# Two helices on a BAR domain: a minibinder, one round at a time

The target is a BAR domain-containing protein from Araneoidea, a group of spiders.

Target sequence: MDALKTKRKSLRTSFTATANKLKECLAKKEDAKDGDKLRALNSQLEDKFLRLDEIQNKISSLLLENTDTAAEYETDFQAAEDYRDNFLELINPS

Starting minibinder sequence: MSAEELRRRLAVIDARLPRTQRRLEREEEEERREGAAASSRIRRLRRRFRAQLQQQADQLAALSQELAKEVEEEEERERRRRSS

A model of the two together, with the target as the first chain:
């Protein structure tokens, strides 16, 4: 469990950095026209998200069976859903 | 482990299952709301998320059945001890 949570923290940090770069590019008119840059950032973001999602699924499965920490599963699920929603919003074509 | 503790664990698992089922229903509603307007990329991701929720529901159902059996077995052992 702890090793999985440590790896997830690293991936969440890396994902957030790439997500912020993409947001910055979309906010600047010059960069928003740069299709190659946007495609590269989109590809990087999806790769990081899918790696994150794989680890998240493992953590969720372990938390799901734990009956000693009643709130942890629900809190963890909400945090994971927030990352998913952020990703989907960023890759949704405008 | 006592039957009382096993029943507590079972209650936690049984409470999580309907929450997971409601999450599945919401995911299916999102897929319907997006419909054909969603890109194939978005639709693949939505199917992935729904499959993960289905896997969680299946895991909970299996654990519920296993715990319910353990509860019945432990309650029987406890009844026999009281009757001795």
């Amino acid at each position: 469990m702890d090793a999985l949570k440590t790896k997830r923290k690293s991936l969440r940090t890396s994902f957030t950095a790439t997500a912020n770069k993409l947001k910055e590019c979309l906010a600047k008119k010059e960069d928003a026209k740069d299709g190659d840059k946007l495609r590269a950032l989109n590809s990087q973001l999806e790769d990081k998200f899918l790696r994150l999602d794989e680890i998240q699924n493992k953590i969720s499965s372990l938390l799901l069976e734990n009956t000693d920490t009643a709130a942890e599963y629900e809190t963890d699920f909400q945090a994971a859903e927030d990352y998913r929603d952020n990703f989907l919003e960023l890759i949704n074509p405008s | 482990m006592s039957a009382e503790e096993l029943r507590r664990r079972l209650a936690v698992i049984d409470a999580r299952l309907p929450r997971t089922q409601r999450r599945l229903e919401r995911e299916e509603e999102e897929e319907r709301r997006e419909g054909a307007a969603a890109s194939s990329r978005i639709r693949r991701l939505r199917r992935r998320f729904r499959a993960q929720l289905q896997q969680q529901a299946d895991q909970l159902a299996a654990l519920s059945q296993e715990l319910a059996k353990e509860v019945e077995e432990e309650e029987e052992r406890e009844r026999r001890r009281r009757s001795s």

Every structure and every outcome described here comes from a computer model, not from a laboratory measurement.

1. Does the binder bind the target better with R to K at position 9 and R to M at position 41, both made on the starting design, our first reference? No, the prediction is far worse, so the starting design remains the reference. On helix 1, R9 packs on the target's T67; K9 still does, and adds a salt bridge with D68. However, neighboring R8 loses its own links to T67 and D68. On helix 2, R41 has a salt bridge with the target's E46 and packs on I91, while M41 touches only E46. The lost contact with greasy I91 may be part of the cost.

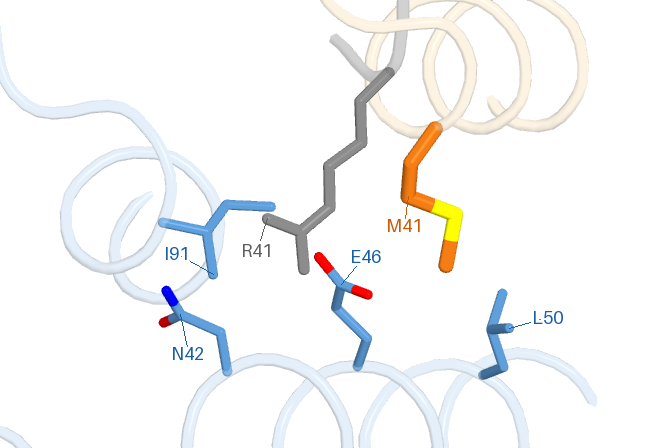
R to M at position 41, with the old side chain in gray, the new one in orange and the target's N42, E46, L50 and I91 in blue. Dashes in these pictures mark polar contacts in a single prediction; only those that persist from model to model count as bonds in the text.

2. Would you keep the variant with Q to D at position 56 and Q to R at position 59, or drop it? Drop it; predicted binding suffers badly, and the reference stays put. Both residues sit on helix 2. Q56 packs on the target's L64 and hydrogen-bonds to Y73; D56 keeps only the hydrogen bond. Q59 hydrogen-bonds to S61 and E65, and R59 keeps just packing on S61 and L64. The whole binder also shifts in the model. One possible reason is that a charged aspartate suits nonpolar L64 less well than a neutral glutamine.

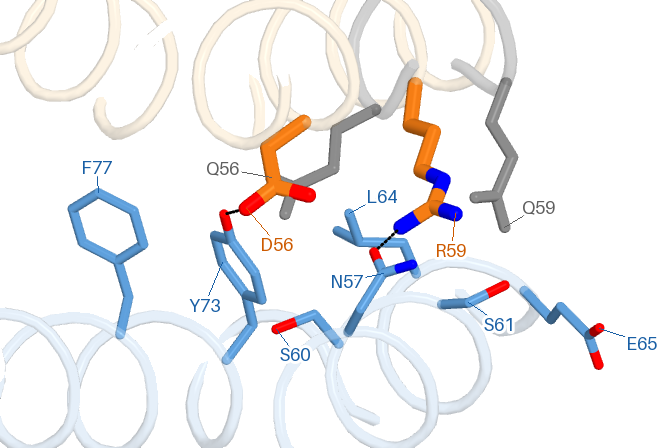
Q to D at position 56 and Q to R at position 59, beside the target's S61, L64, E65 and Y73.

3. Would L to F at position 45 and L to W at position 63 likely compromise the hold of the binder on the target? Yes, severely, by the model's estimate, and the reference is unchanged. Both leucines are on helix 2: L45 packs on the target's F87 and L88, and L63 on E65. With the two aromatics in place, the model can't settle on a trustworthy arrangement, so there are no new contacts to read. The added bulk may simply not fit.

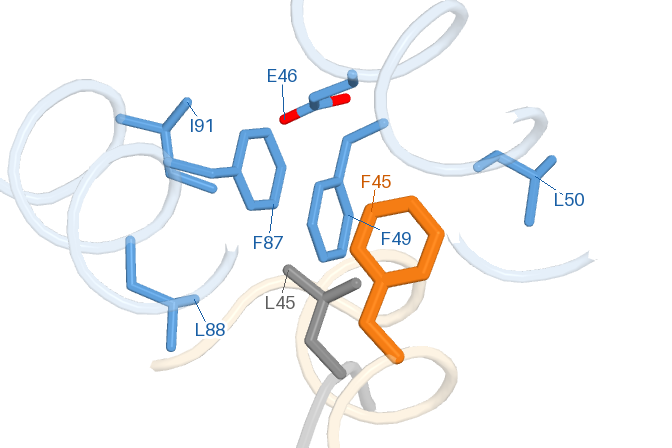
L to F at position 45, near the target's F49, L50, F87 and L88.

4. Sort R to D at position 16 plus L to M at position 45 into one of three bins: stronger binder, weaker binder, or no change. Stronger binder, says the prediction, and this variant becomes the new reference. On helix 1, R16 hydrogen-bonds to the target's backbone at L64 and N66 and packs on Y73; D16 gives that up and sits near E74, a like charge. On helix 2, M45 still packs on F87 but no longer on L88. Elsewhere, R9 takes over from R8 as the partner of D68. These contacts don't clearly explain the gain, and the two changes can't be separated.

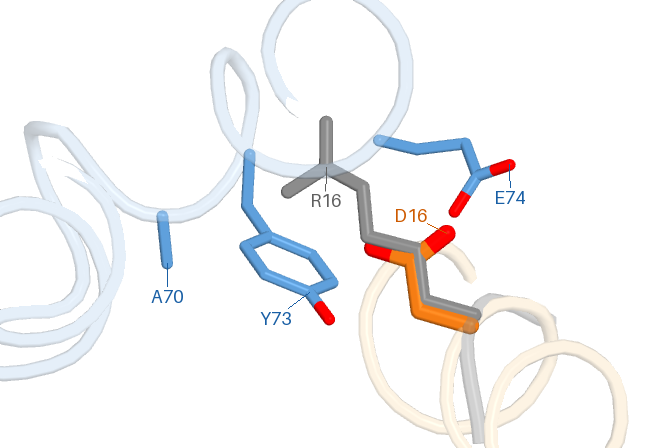
R to D at position 16, with the old binder laid onto the new pose, near the target's A70, Y73 and E74.

5. How's binding affected by I to Y at position 42 and Q to R at position 59, made on the new reference? Negatively, according to the model, and the reference holds. On helix 2, I42 packs on the target's I91; Y42 reaches L88 and N92 as well. Further along, Q59 hydrogen-bonds to the backbone of S61 and packs on S61 and L64, while R59 keeps only L64. The binder's F49 also loses its packing on F77. Tyrosine's wider contact isn't enough to lift the prediction, and the contacts don't say which change costs more.

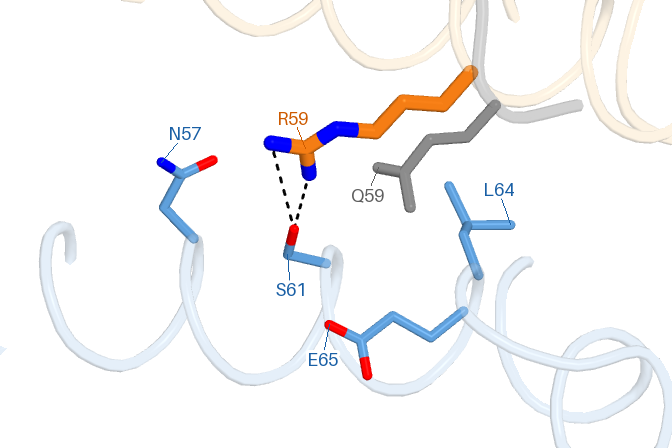
Q to R at position 59, near the target's N57, S61, L64 and E65.

6. Does the binder bind the target better with Q to N at position 56 and Q to N at position 59? No, about the same is the prediction, and the reference is kept. N56 still hydrogen-bonds to the target's Y73 and packs on it and L64, though it loses S60 and F77. N59 keeps its packing on L64 but drops S61. Asparagine carries the same neutral, polar group as glutamine on a shorter chain, which may be why so little changes overall.

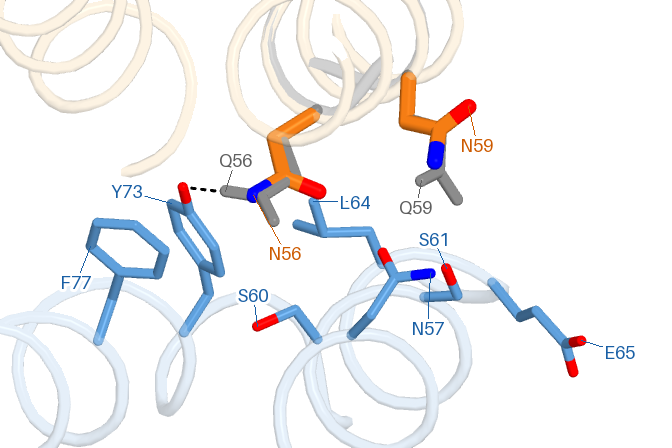
Q to N at positions 56 and 59, beside the target's S60, S61, L64, Y73 and F77.

7. Would you keep the variant with R to F at position 23 and E to L at position 27, or drop it? Drop it; predicted binding falls a long way, and the reference stands. On helix 1, R23 forms salt bridges with the target's E74 and E81 and packs on F77, while E27 pairs with R84. The variant gives no dependable arrangement to compare. Two charged residues facing charged partners have become nonpolar, which probably suits this stretch poorly.

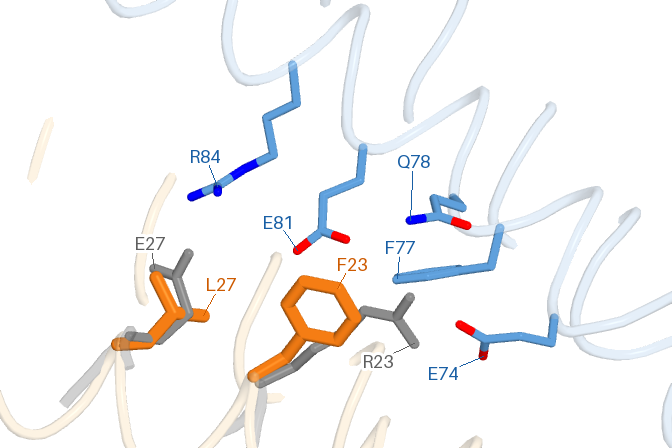
R to F at position 23 and E to L at position 27, laid onto the earlier design's pose, near the target's E74, F77, E81 and R84.

8. Would R to K at position 23 and L to F at position 63 likely compromise the hold of the binder on the target? Yes, the model expects a weaker hold, so the reference doesn't move. K23 keeps both salt bridges, to the target's E74 and E81, but no longer packs on F77. On helix 2, F63 touches more than L63 did, adding N66, T67 and A70 to L64. Meanwhile R19 loses its salt bridge with E74. Lysine's slimmer end may cover F77 less well than arginine's, though F63 could be at fault too.

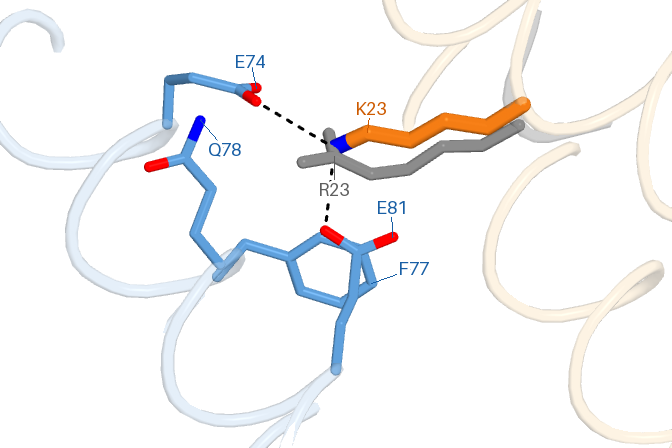
R to K at position 23, near the target's E74, F77, Q78 and E81.

9. Sort F to Y at position 49 plus L to E at position 53 into one of three bins: stronger binder, weaker binder, or no change. Weaker binder, by prediction, and the reference remains. On helix 2, Y49 keeps the packing that F49 has on the target's F77 and R84, and gains a hydrogen bond to E81. E53 still lies against F77, as L53 does, but now sits near E81. An acid beside another acid, and against a greasy ring, is a plausible cost.

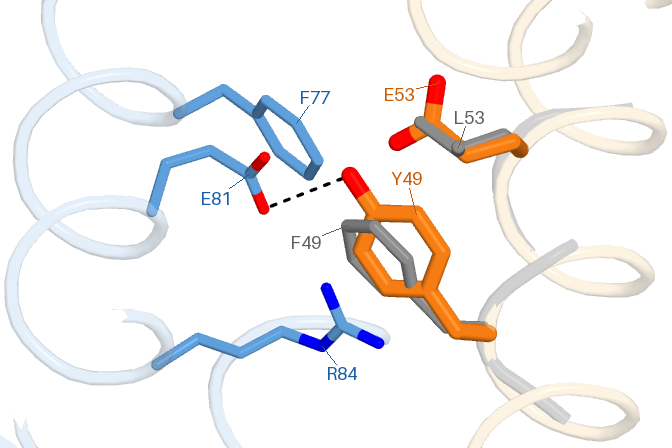
F to Y at position 49 and L to E at position 53, near the target's F77, E81 and R84.

10. How's binding affected by F to L at position 49 and L to I at position 53? Very negatively, in the model's view, and the reference is unchanged. F49 packs on the target's F77 and R84, and L53 on F77. Mild as these swaps look, no reliable arrangement comes out, so what replaces those contacts is unknown. Losing the aromatic ring at position 49 may matter, but the pair can't be split.

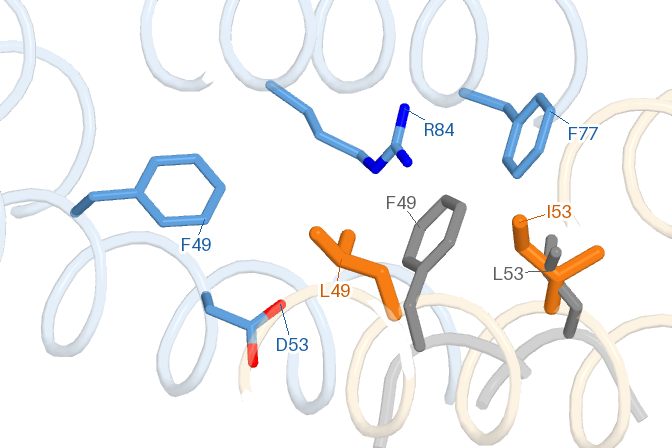
F to L at position 49 and L to I at position 53, near the target's F49, D53, F77 and R84.

11. Does the binder bind the target better with T to V at position 20 and Q to K at position 59? No, the prediction is about the same, and the reference carries on. On helix 1, T20 hydrogen-bonds to the target's Y73; V20 swaps that for packing on Y73 and F77. K59 still hydrogen-bonds to S61 and packs on L64. R23 trades its E74 salt bridge for one with D85, and E27 loses R84. Gains and losses seem roughly to cancel.

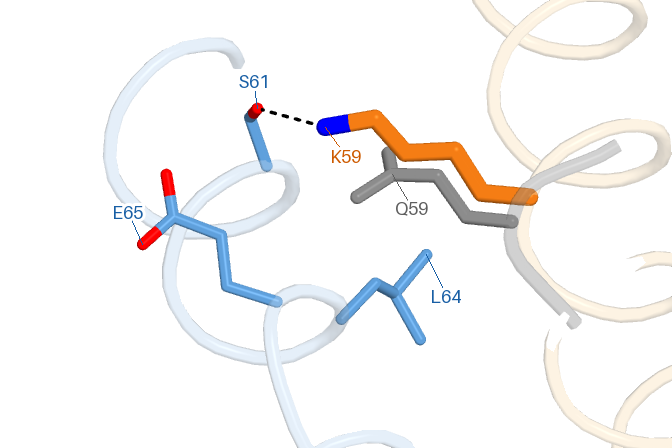
Q to K at position 59, near the target's S61, L64 and E65.

12. Would you keep the variant with R to E at position 9 and M to K at position 45, or drop it? Drop it; predicted binding is far weaker, and the reference stays. R9 hydrogen-bonds to the target's T67 and forms a salt bridge with D68, whereas E9 finds no lasting partner. M45 packs on F87; K45 ends up near L64 and T67 instead, because the binder adopts a different pose. Putting a negative charge where D68 needs a positive one is a likely problem, though K45 may contribute.

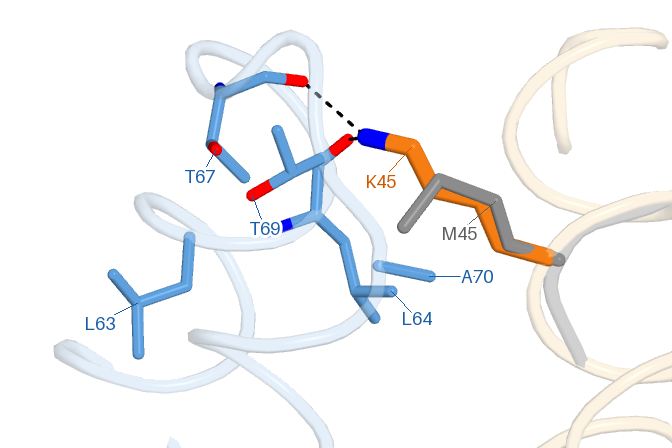
M to K at position 45, with the old binder laid onto the new pose, near the target's L64, T67 and A70.

13. Would E to L at position 27 and Q to K at position 59 likely compromise the hold of the binder on the target? Yes, heavily, on the model's reckoning, so the reference is retained. E27 pairs with the target's R84, and Q59 holds S61 and L64; the variant yields no arrangement worth trusting. Because K59 was roughly neutral beside V20, suspicion leans toward L27, without proving it.

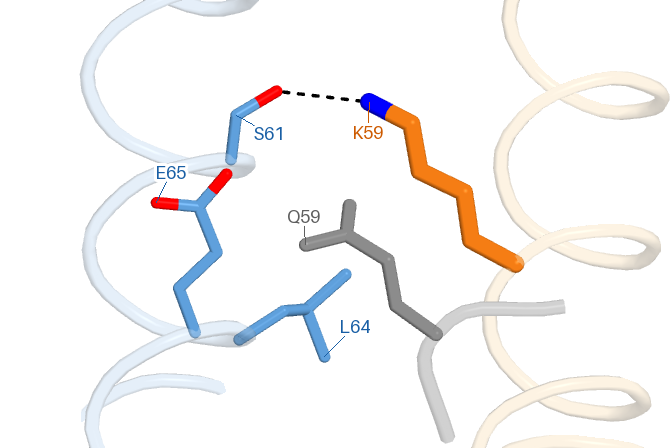
Q to K at position 59, near the target's S61, L64 and E65.

14. Sort L to W at position 53 plus L to E at position 63 into one of three bins: stronger binder, weaker binder, or no change. Weaker binder, and by a wide predicted margin; the reference is kept. L53 packs on the target's F77 and L63 on L64. Again the model commits to no clear placement. Tryptophan is much larger than leucine and may not fit against F77, but E63 could be just as responsible.

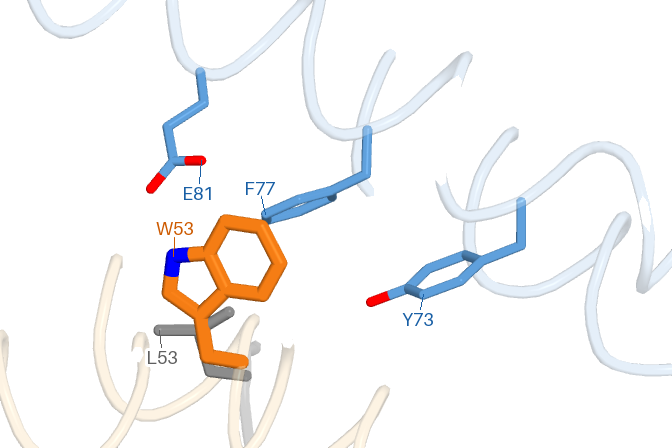
L to W at position 53, laid onto the earlier design's pose, near the target's Y73, F77 and E81.

15. How's binding affected by R to K at position 19 and Q to L at position 52? Negatively, the model predicts, and the reference doesn't change. On helix 1, K19 still packs on the target's E74 but loses R19's salt bridge with it. On helix 2, L52 keeps the packing on N57 but not Q52's hydrogen bond to D53. Nonpolar leucine has no way to replace that bond, which may explain part of the drop.

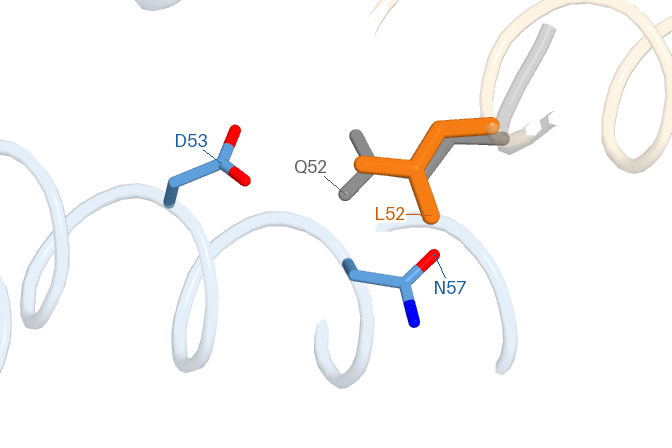
Q to L at position 52, near the target's D53 and N57.

16. Does the binder bind the target better with E to K at position 27 and R to H at position 48? No, far worse, as predicted, and the reference survives. K27 leaves the target's R84 and pairs with E81, while R23 loses its own salt bridge with E81. On helix 2, R48 only grazes L50 and D53; H48 gains a hydrogen bond to D53. The new lysine may be displacing R23 rather than adding to it, though that hardly accounts for so large a fall.

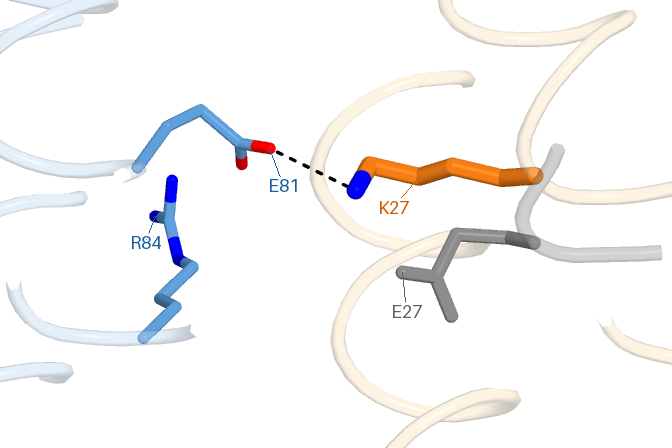
E to K at position 27, near the target's E81 and R84.

17. Would you keep the variant with R to M at position 19 and L to M at position 53, or drop it? Drop it; predicted binding suffers, and the reference stays in place. M19 packs on the target's Y73, E74 and F77 but can't form R19's salt bridge with E74. M53 still packs on F77, just as L53 does. Nearby, though, F49 and Q56 both lose F77. Uncharged methionine is probably a poorer match for acidic E74.

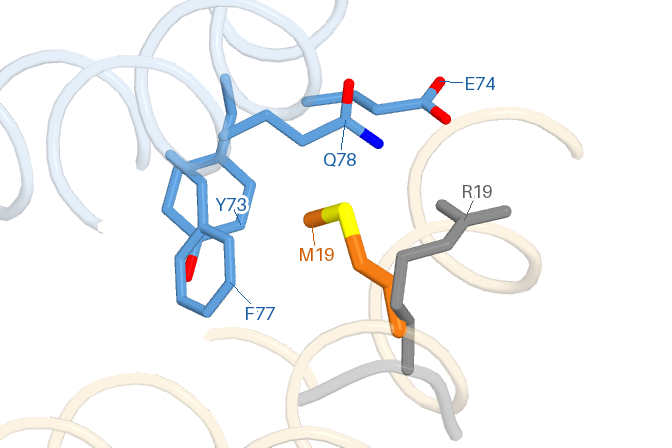
R to M at position 19, near the target's Y73, E74 and F77.

18. Would R to K at position 9 and R to L at position 41 likely compromise the hold of the binder on the target? Unlikely; the predicted hold tightens, and this variant becomes the new reference. K9 keeps the salt bridge with the target's D68 but gives up T67. L41 loses R41's salt bridge with E46, yet still packs on E46 and adds I91. M45 also gains L50 and L88. A nonpolar side chain beside I91 is a sensible match, although the two changes arrive together.

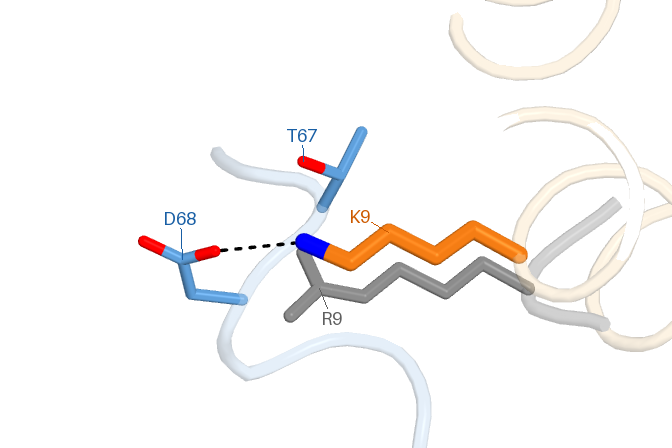
R to K at position 9, near the target's T67 and D68.

19. Sort A to I at position 11 plus R to L at position 46, made on the newest reference, into one of three bins: stronger binder, weaker binder, or no change. Weaker binder, the model says, so the reference is kept. On helix 1, neither A11 nor I11 has a steady partner on the target. On helix 2, R46 and L46 both just brush L88. The one recorded loss is M45's packing on L88, which is too little to explain the result with confidence.

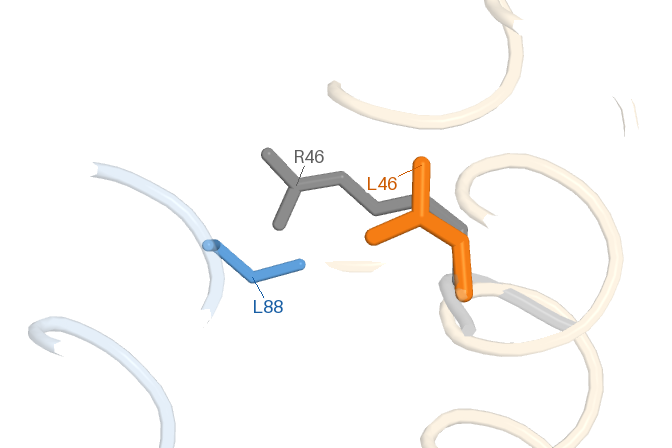
R to L at position 46, near the target's L88.

The best design overall is therefore the round 18 variant, predicted to bind better than the starting design. It differs at four positions: K9, D16, L41 and M45.

Final minibinder sequence: MSAEELRRKLAVIDADLPRTQRRLEREEEEERREGAAASSLIRRMRRRFRAQLQQQADQLAALSQELAKEVEEEEERERRRRSS

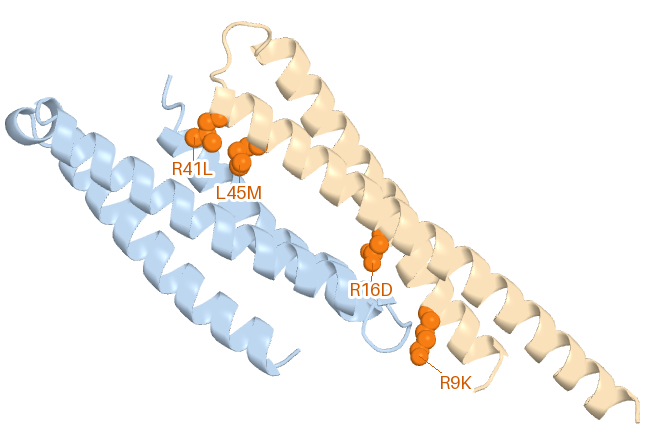
The whole final complex, with the target in pale blue, the binder in pale orange, and the side chains that differ from the start as orange spheres.

What does this target want from a binder? The predictions favor a helix 2 with a nonpolar face. L41, I42 and M45 cover the target's I91, F87 and L88, F49 and L53 meet R84 and F77, and L60 and L63 lie along L64. Position 45 accepts leucine or methionine, while the variants carrying phenylalanine or lysine there fall far behind. Every change tried at 49, 53 or 63 comes out worse, so F, L and L are the safest choices, though each was tested with a partner.

Helix 1 should bring positive charge to the target's acids: lysine or arginine at 9 for D68, and arginine at 19 and 23 for E74 and E81. Position 27 is subtler. All three variants that replace its glutamate fare far worse, yet the final design no longer shows its salt bridge with R84, so that contact alone can't be the reason.

Polar side chains suit the stretch between. Q52 reaches D53, and Q56 reaches Y73, where asparagine also seems acceptable. Position 59 is forgiving, with asparagine or lysine holding level in some pairings. D16 belongs to the best design, but its benefit was never separated from M45's.

The predictions advise against acids near D68 or E81, bulky aromatics at 45, 53 or 63, and giving up the arginines that face E74. Since every round changed two residues at once, these are leanings, not rules.